# Substitutions in a minibinder modelled against the sulfur carrier protein FdhD

The target is the sulfur carrier protein FdhD from the Terrabacteria group. Its binding site is a surface of β-strands and loops, where exposed aromatic side chains lie among charged ones. All structures and binding effects described here are computed, not measured.

Target sequence: MPHTPPDGDGSIRYLEYRDGSVGRVSGAVIEERPVCIFVNGRELATLLCTPSDLEDLAVGFAFTEGLIDGIDDIEVMSVSAGLTCVDLWLRDRVVEPPTRRIITSGCGGGVTFDDTATMLARHKRLGLGMTVAPSQVSRLMREVLRSAALYNTARGVHTSALSDGASVVLVAQDVGRHNTIDRLAGRALRTGLATEGAIVLTSGRISSEMLAKAAGMRAPVVISRTCPTSLAVELAQAWNVTLVGYARGTGFRVYAAPERIGPPTPQPGPRSLAGAAEWPVVSGSA

Starting binder, 91 residues: SEKKKIRKEDIELFKENGLRMIRRHARSGRILLEDIVEHQLSWLAYLERRYGKSEKIERARRILKEKIPDLYNMSLEEIIQVNEDVVKELE

Backbone model:
């Protein structure tokens, strides 16, 4: 009896319904693994993550959680061969993980604050002056999505990127959207790339935690293909982080700190009203 | 050539980490036994950097390395005893 199973590599088996029929197939599914991260021998967190490039993830997580200021704070890093443990040994032996409740957001974990006032105190307002043209917002998001398609053909990962304003300079992927921000931070630190003044772009929703991580990187502009949460908008306003959502095609929404988004591109149509309805140019506080 | 004595606090944290990870493995399997050993070896390497080379640390390292081939054939109690044996060498 002929059987046309898909070529399986030892991955997941499932039923595929197609055009009124069903077949047994095998296919790749994105890997998710719990990874324990230790700092100075104390467990910082267990992250549900994509088990690759764990150095970037662990370094970035320690940075965005405020345990290190840069790569030079790490004396030794060790990733276990089974990819379930990462040890960071800091030059400052006294540093301990902060006392916080650890709650996963369902996307790979992180730490949660007890209340909004505590979150607001985490960061000062960013005073970084810079401008991103509206067309550049759209172009950078298209570049991120193109990069995501090139790097990972298996579906089910989130993609985030770091940009210098001209182009995408780093891309990170993970099953957990919060982990992608940590990976950007960690890669940047490990390669000497500055995150201050950078643009963070992401394919997924911007939670308060993701915004806090970007603010910790001192990234003044955060752009998402989808939406922010209400708390993320509140924090972005308080921290003066430009927060852009629904960046698709040529459209997007600006939820906070709009002065970093430049004036709209004039529309050369059959009849234009020169000088009318121009986007006001407002000097921001710097 | 002078070595600092390993602090009691470091030895206790080493012990408690080992026990916690072993029990987590037994409960869920989410942390692998060989990764627990690598973590403990990372701890021993840290102690060596901090306090200098010593016969205590080398004996502890030897115990861990000698047990790696047998880890998945050992009972939970035997694995816990390995952790205790390593701790005793450091004390």
């Amino acid at each position: 009896m002929p059987h046309t199973p898909p070529d399986g590599d030892g991955s997941i088996r499932y039923l595929e319904y197609r055009d009124g029929s069903v077949g047994r197939v095998s296919g790749a599914v994105i890997e998710e693994r719990p990874v324990c991260i230790f700092v100075n021998g104390r467990e910082l967190a267990t992250l549900l993550c994509t088990p690759s490039d764990l150095e970037d993830l662990a370094v970035g997580f320690a940075f965005t959680e405020g345990l290190i200021d840069g790569i030079d704070d790490i004396e030794v890093m060790s990733v276990s061969a089974g990819l379930t443990c990462v040890d960071l040994w800091l030059r400052d032996r006294v540093v301990e993980p902060p006392t916080r409740r650890i709650i996963t957001s369902g996307c790979g974990g992180g730490v949660t604050f007890d209340d909004t006032a505590t979150m607001l105190a985490r960061h000062k307002r960013l005073g970084l002056g810079m401008t991103v043209a509206p067309s550049q917002v759209s172009r950078l998001m298209r570049e991120v999505l193109r990069s995501a398609a090139l790097y990972n053909t298996a579906r089910g990962v989130h993609t985030s990127a770091l940009s210098d304003g001209a182009s995408v300079v780093l891309v990170a992927q993970d099953v957990g959207r919060h982990n992608t921000i940590d990976r950007l931070a960690g890669r940047a630190l490990r390669t000497g790339l500055a995150t201050e003044g950078a643009i963070v772009l992401t394919s997924g929703r911007i939670s308060s935690e993701m915004l806090a991580k970007a603010a910790g990187m001192r990234a003044p502009v955060v752009i998402s293909r989808t939406c922010p949460t209400s708390l993320a908008v509140e924090l972005a306003q308080a921290w003066n982080v430009t927060l852009v959502g629904y960046a698709r095609g040529t459209g997007f929404r600006v939820y906070a700190a709009p002065e970093r988004i430049g004036p709209p591109t004039p529309q050369p149509g059959p009849r234009s009203l020169a000088g009318a309805a121009e986007w006001p140019v407002v000097s921001g506080s710097a | 050539s002078e070595k600092k004595k390993i602090r009691k606090e470091d030895i206790e944290l080493f012990k408690e980490n080992g026990l916690r990870m072993i029990r987590r493995h037994a409960r869920s399997g989410r942390i692998l036994l060989e990764d627990i050993v690598e973590h403990q070896l990372s701890w021993l390497a840290y102690l060596e950097r901090r306090y200098g080379k010593s016969e205590k640390i080398e004996r502890a390292r030897r115990i861990l390395k000698e047990k790696i081939p047998d880890l998945y054939n050992m009972s939970l109690e035997e694995i816990i005893q390995v952790n205790e044996d390593v701790v005793k060498e450091l004390e």

Helix 1 of the binder lies against target F38 and G41 to E43. The following loop reaches target P34 and G82 to C85, and helix 2 runs from target S80 past D87 and W89 to E75. Each variant is built from, and compared with, the current lead, initially the starting design.

## 1. R30→I

Predicted affinity for the R30→I variant goes down. In the lead, binder loop residue R30 packs against target P34. Isoleucine is shorter, branched and uncharged, but the variant cannot be placed on the target with confidence, so the cause is unclear.

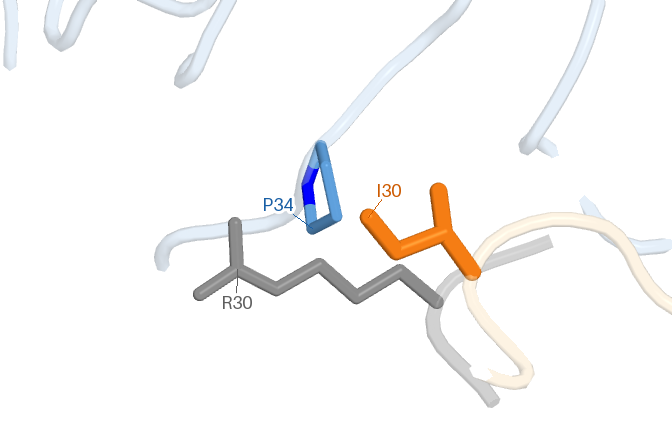
R30→I beside target P34, with the old side chain in gray, the new one in orange and target residues in blue. In every panel, a dashed line is a polar contact in that particular model; the text counts only contacts that most of the models share.

## 2. H39→N

H39→N is predicted to give a much poorer binder than the current lead. On helix 2, H39 packs against target F38 and D87 and hydrogen-bonds to D87. The variant has no reliable pose, but asparagine plausibly fails to replace a ring that supplies both packing and a polar bond.

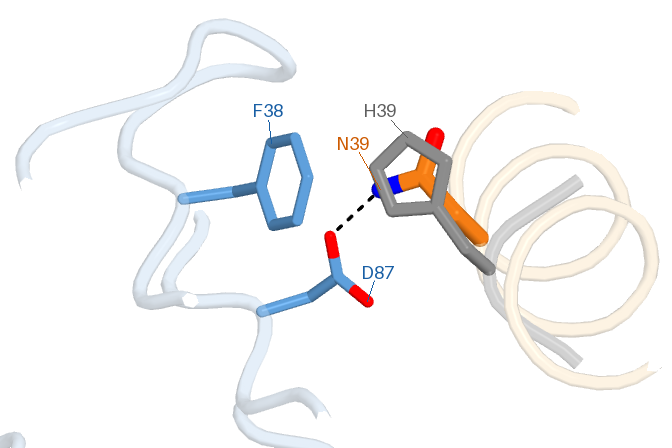
H39→N with target F38 and D87.

## 3. R49→N

The R49→N variant is modelled as by far the weaker binder. R49, on helix 2, forms a salt bridge with target E75 and rests against V76. Asparagine has neither the charge nor the reach, which may explain why no dependable binding mode emerges.

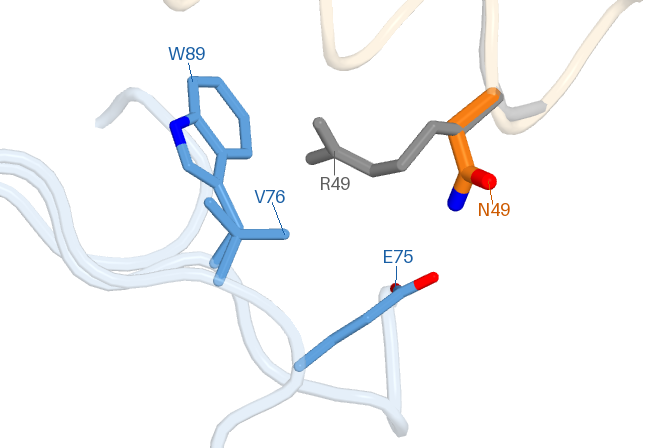
R49→N, laid onto the earlier design's pose, with target E75, V76 and W89.

## 4. R30→S and D35→E

With R30→S and D35→E, much predicted affinity is lost. In the lead, D35 on helix 2 hydrogen-bonds to target S80 and T84 and to the backbone of G82 and T84. Glutamate may be too long for this network, but the pose is uncertain and serine also shortens the residue facing target P34, so neither substitution can be singled out.

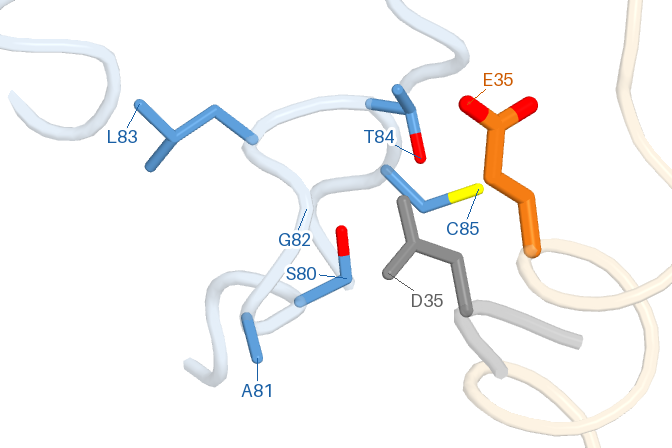
D35→E with the target segment from S80 to C85.

## 5. R30→Y and L32→T

The prediction is that R30→Y and L32→T together weaken binding. These loop positions originally pack against target P34 and against G82 and T84, respectively. Threonine offers less nonpolar surface than leucine, and tyrosine is stiffer than arginine. With no trustworthy pose, either could be responsible.

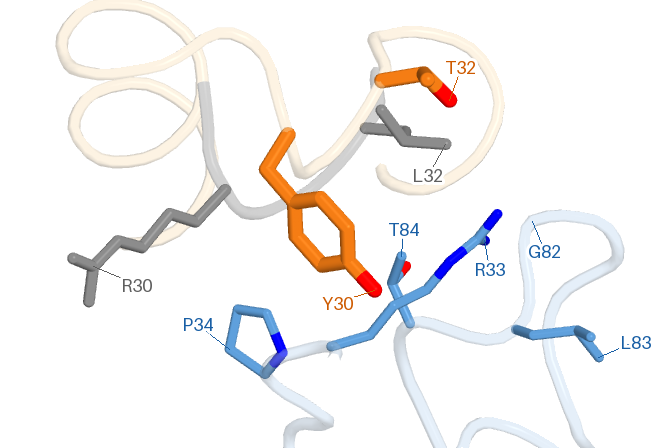
R30→Y and L32→T with target R33, P34, G82, L83 and T84.

## 6. M21→W and S42→K

Predicted affinity for the variant with M21→W and S42→K falls sharply. M21 on helix 1 packs against target F38, while S42 on helix 2 hydrogen-bonds to target W89. Both replacements are larger and could crowd the interface, although the uncertain placement leaves this untested.

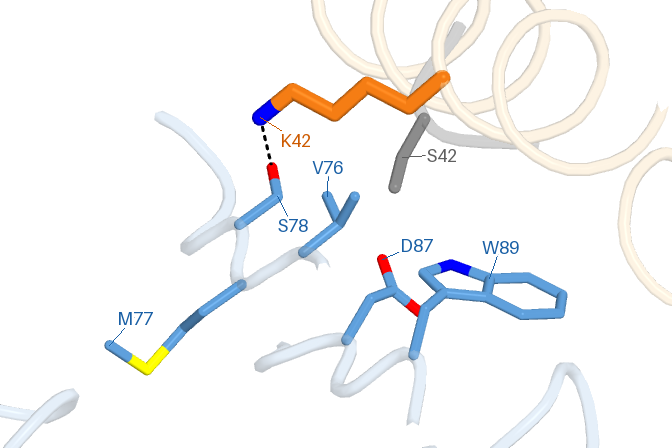
S42→K with target V76, M77, S78, D87 and W89.

## 7. R50→K

R50→K is expected to give a much better binder, and it becomes the current lead. R50, on helix 2, lies against target R93, whereas K50 makes no persistent target contact. Separating two positive side chains may relieve repulsion, though lysine is also positive and the contacts alone do not account for so large a gain.

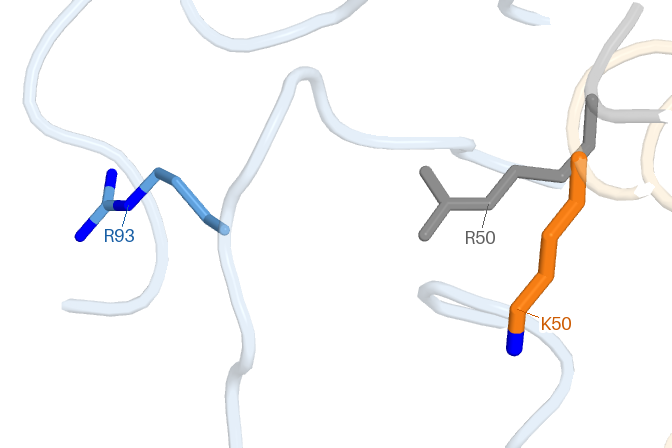
R50→K with target R93.

## 8. R20→Y

Built on the K50 lead, the R20→Y variant is predicted to be much the weaker binder. In that lead, R20 on helix 1 forms a salt bridge with target E43. Tyrosine packs against target F38 and E43 and hydrogen-bonds to E43, but cannot pair charges. The pose shifts, and although other contacts appear, binder L32 and D35 lose their packing on target G82 and S80, respectively, and D35 loses its bond to the G82 backbone.

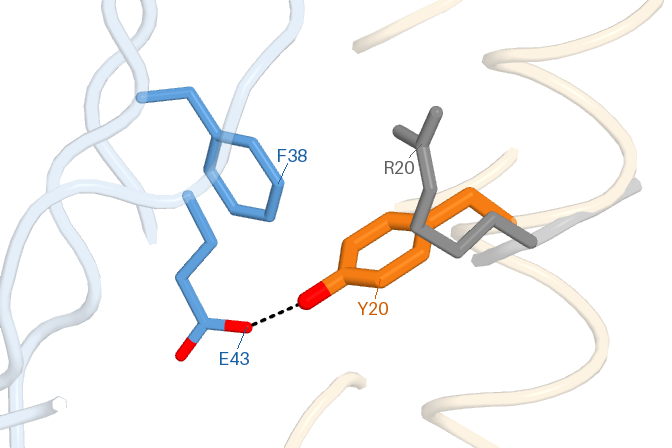
R20→Y with target F38 and E43, the old binder laid onto the new pose.

## 9. L32→F and E38→D

As a result of L32→F and E38→D, predicted affinity is gained, and both enter the current lead. Where L32 touches only target G82, F32 spreads over H3, G82 and T84, and its backbone hydrogen-bonds to T84. On helix 2, D38 keeps the glutamate's packing on target S80 and its bond to the A81 backbone. The broader aromatic contact is a plausible source of the gain, but neither substitution is tested alone.

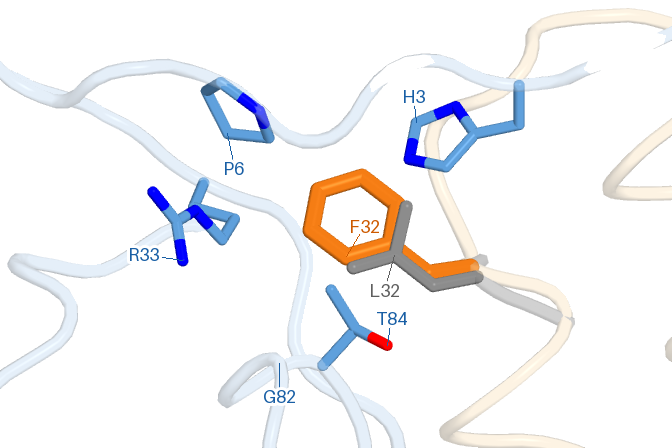
L32→F with target H3, P6, R33, G82 and T84.

## 10. R20→Y

On the new lead, the prediction is that R20→Y greatly weakens binding. Tyrosine again trades the salt bridge with target E43 for a hydrogen bond and packing on F38 and E43. The pose shifts, and binder L13 and R30 leave target R42 and P34. The salt bridge appears to outweigh the cost of placing R20 near the like charge of target R101.

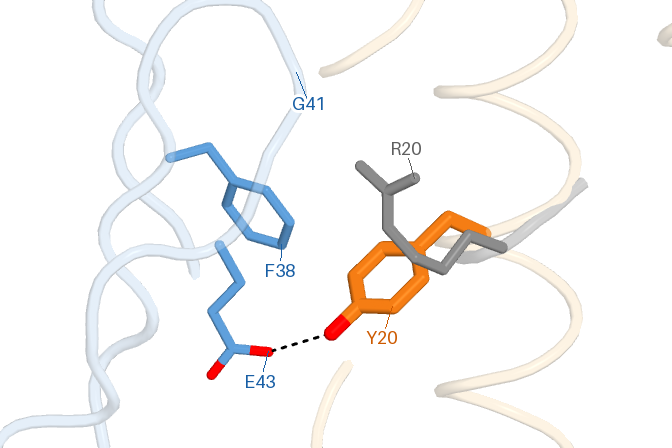
R20→Y with target F38, G41 and E43, the old binder laid onto the new pose.

## 11. W43→Y

Predicted affinity for the W43→Y variant stays about the same, and the lead keeps W43. Both side chains pack from helix 2 against target G41 and W89, suggesting that a single aromatic ring covers this patch adequately.

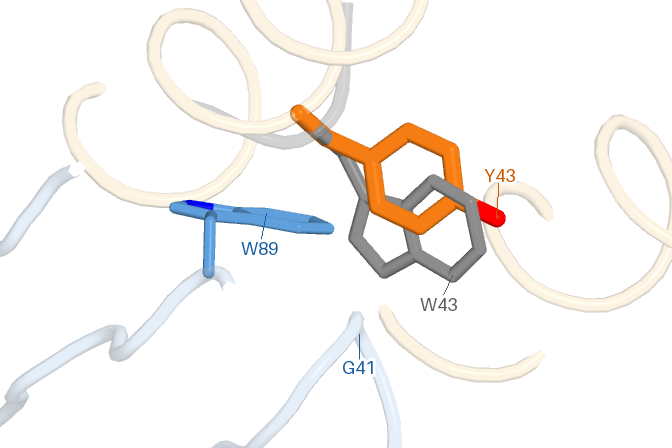
W43→Y with target G41 and W89.

## 12. F14→L and N17→S

F14→L with N17→S, both on helix 1, is predicted to give a far poorer binder. Neither residue at position 14 holds a target contact, and S17 preserves the asparagine's hydrogen bond to the backbone of target G41. However, binder L13 leaves target R42 and binder R20 loses its salt bridge with E43. The smaller side chains may let helix 1 settle differently.

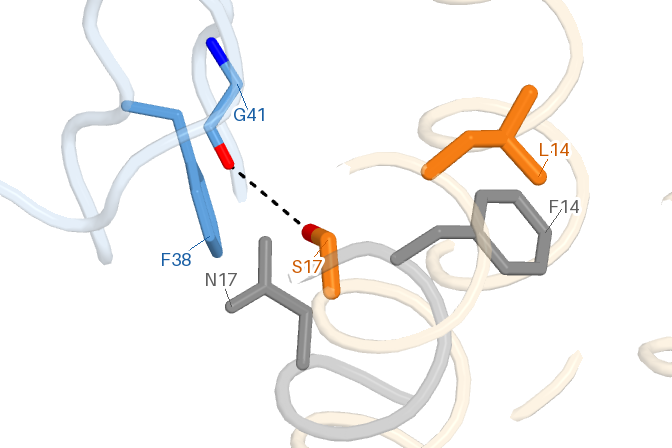
N17→S and F14→L with target F38 and G41.

## 13. R49→H

The R49→H variant is computed to be much the weaker binder. Histidine gives up both the salt bridge with target E75 and the packing on V76, and binder R30 also loses contact with target P34. Like asparagine, histidine is short and largely neutral, so this position seems to need length and positive charge.

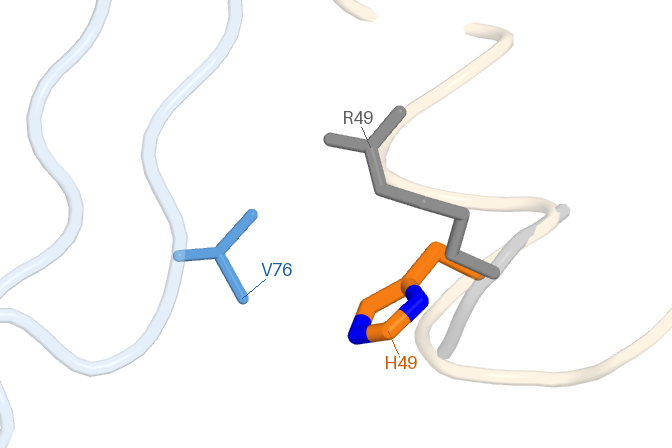
R49→H with target V76, the old binder laid onto the new pose.

## 14. N17→S and R23→D

With N17→S and R23→D, a large share of predicted affinity is lost. Here S17 only grazes target F38 and G41, without the backbone hydrogen bond. Position 23 on helix 1 stays clear of the target before and after its charge is reversed. The salt bridge from binder R20 to target E43 disappears in both S17 variants, which casts suspicion on serine without isolating it.

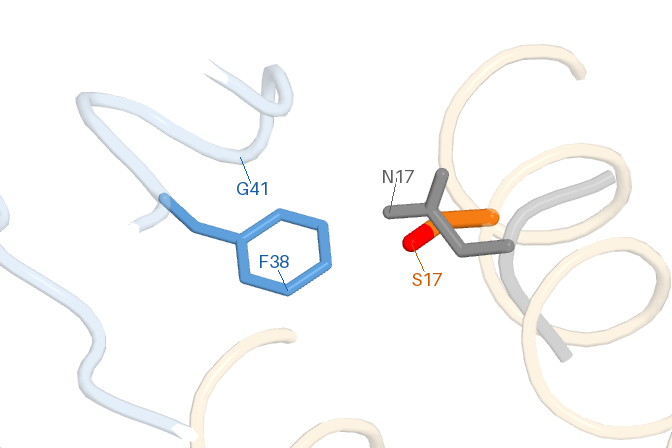
N17→S with target F38 and G41.

## 15. R30→I and F32→I

The prediction is that R30→I and F32→I weaken binding. I30 still packs on target P34, but I32 retains only the packing on T84, losing H3, G82 and the backbone hydrogen bond. This fits a benefit from the aromatic ring, although R30→I alone is also unfavorable in variant 1.

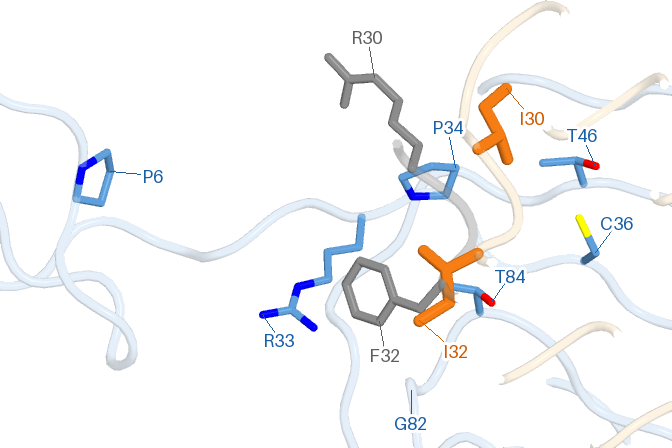
F32→I and R30→I with target P6, R33, P34, C36, T46, G82 and T84.

## The final design

The best design overall is variant 9, which carries L32→F, E38→D and R50→K. It is predicted to bind far better than the starting design, with a confidently modelled interface.

Final sequence: SEKKKIRKEDIELFKENGLRMIRRHARSGRIFLEDIVDHQLSWLAYLERKYGKSEKIERARRILKEKIPDLYNMSLEEIIQVNEDVVKELE

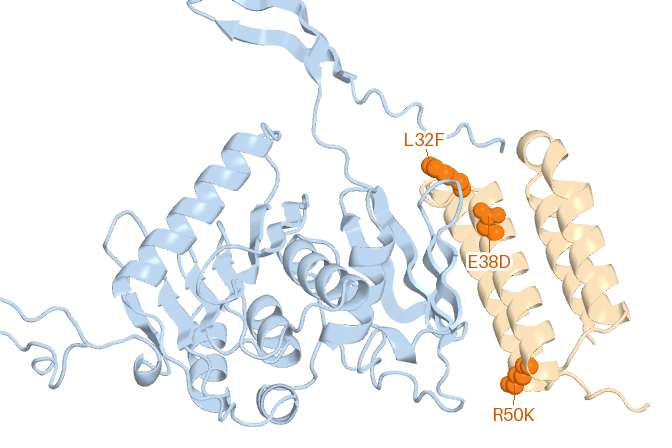
The final complex, with the target in pale blue, the binder in pale orange and the side chains that differ from the start as orange spheres.

## What this target wants from a binder

The predictions favor long, positive side chains opposite the target's glutamates: binder R20 and R24 at E43, and R49 at E75. They favor histidine at binder position 39, against target F38 and D87, and an aromatic at 43, either tryptophan or tyrosine, against G41 and W89. In the binder loop, arginine is preferred at 30.

The target loop from S80 to T84 offers hydrogen bonds to binder D35 and D38 and a packing surface for F32. These choices, like N17, M21 and S42, are supported only by paired substitutions.

The models argue against shortening or neutralizing binder R49, replacing R20 with tyrosine even though it adds packing, and placing arginine at 50 against target R93, where lysine is preferred.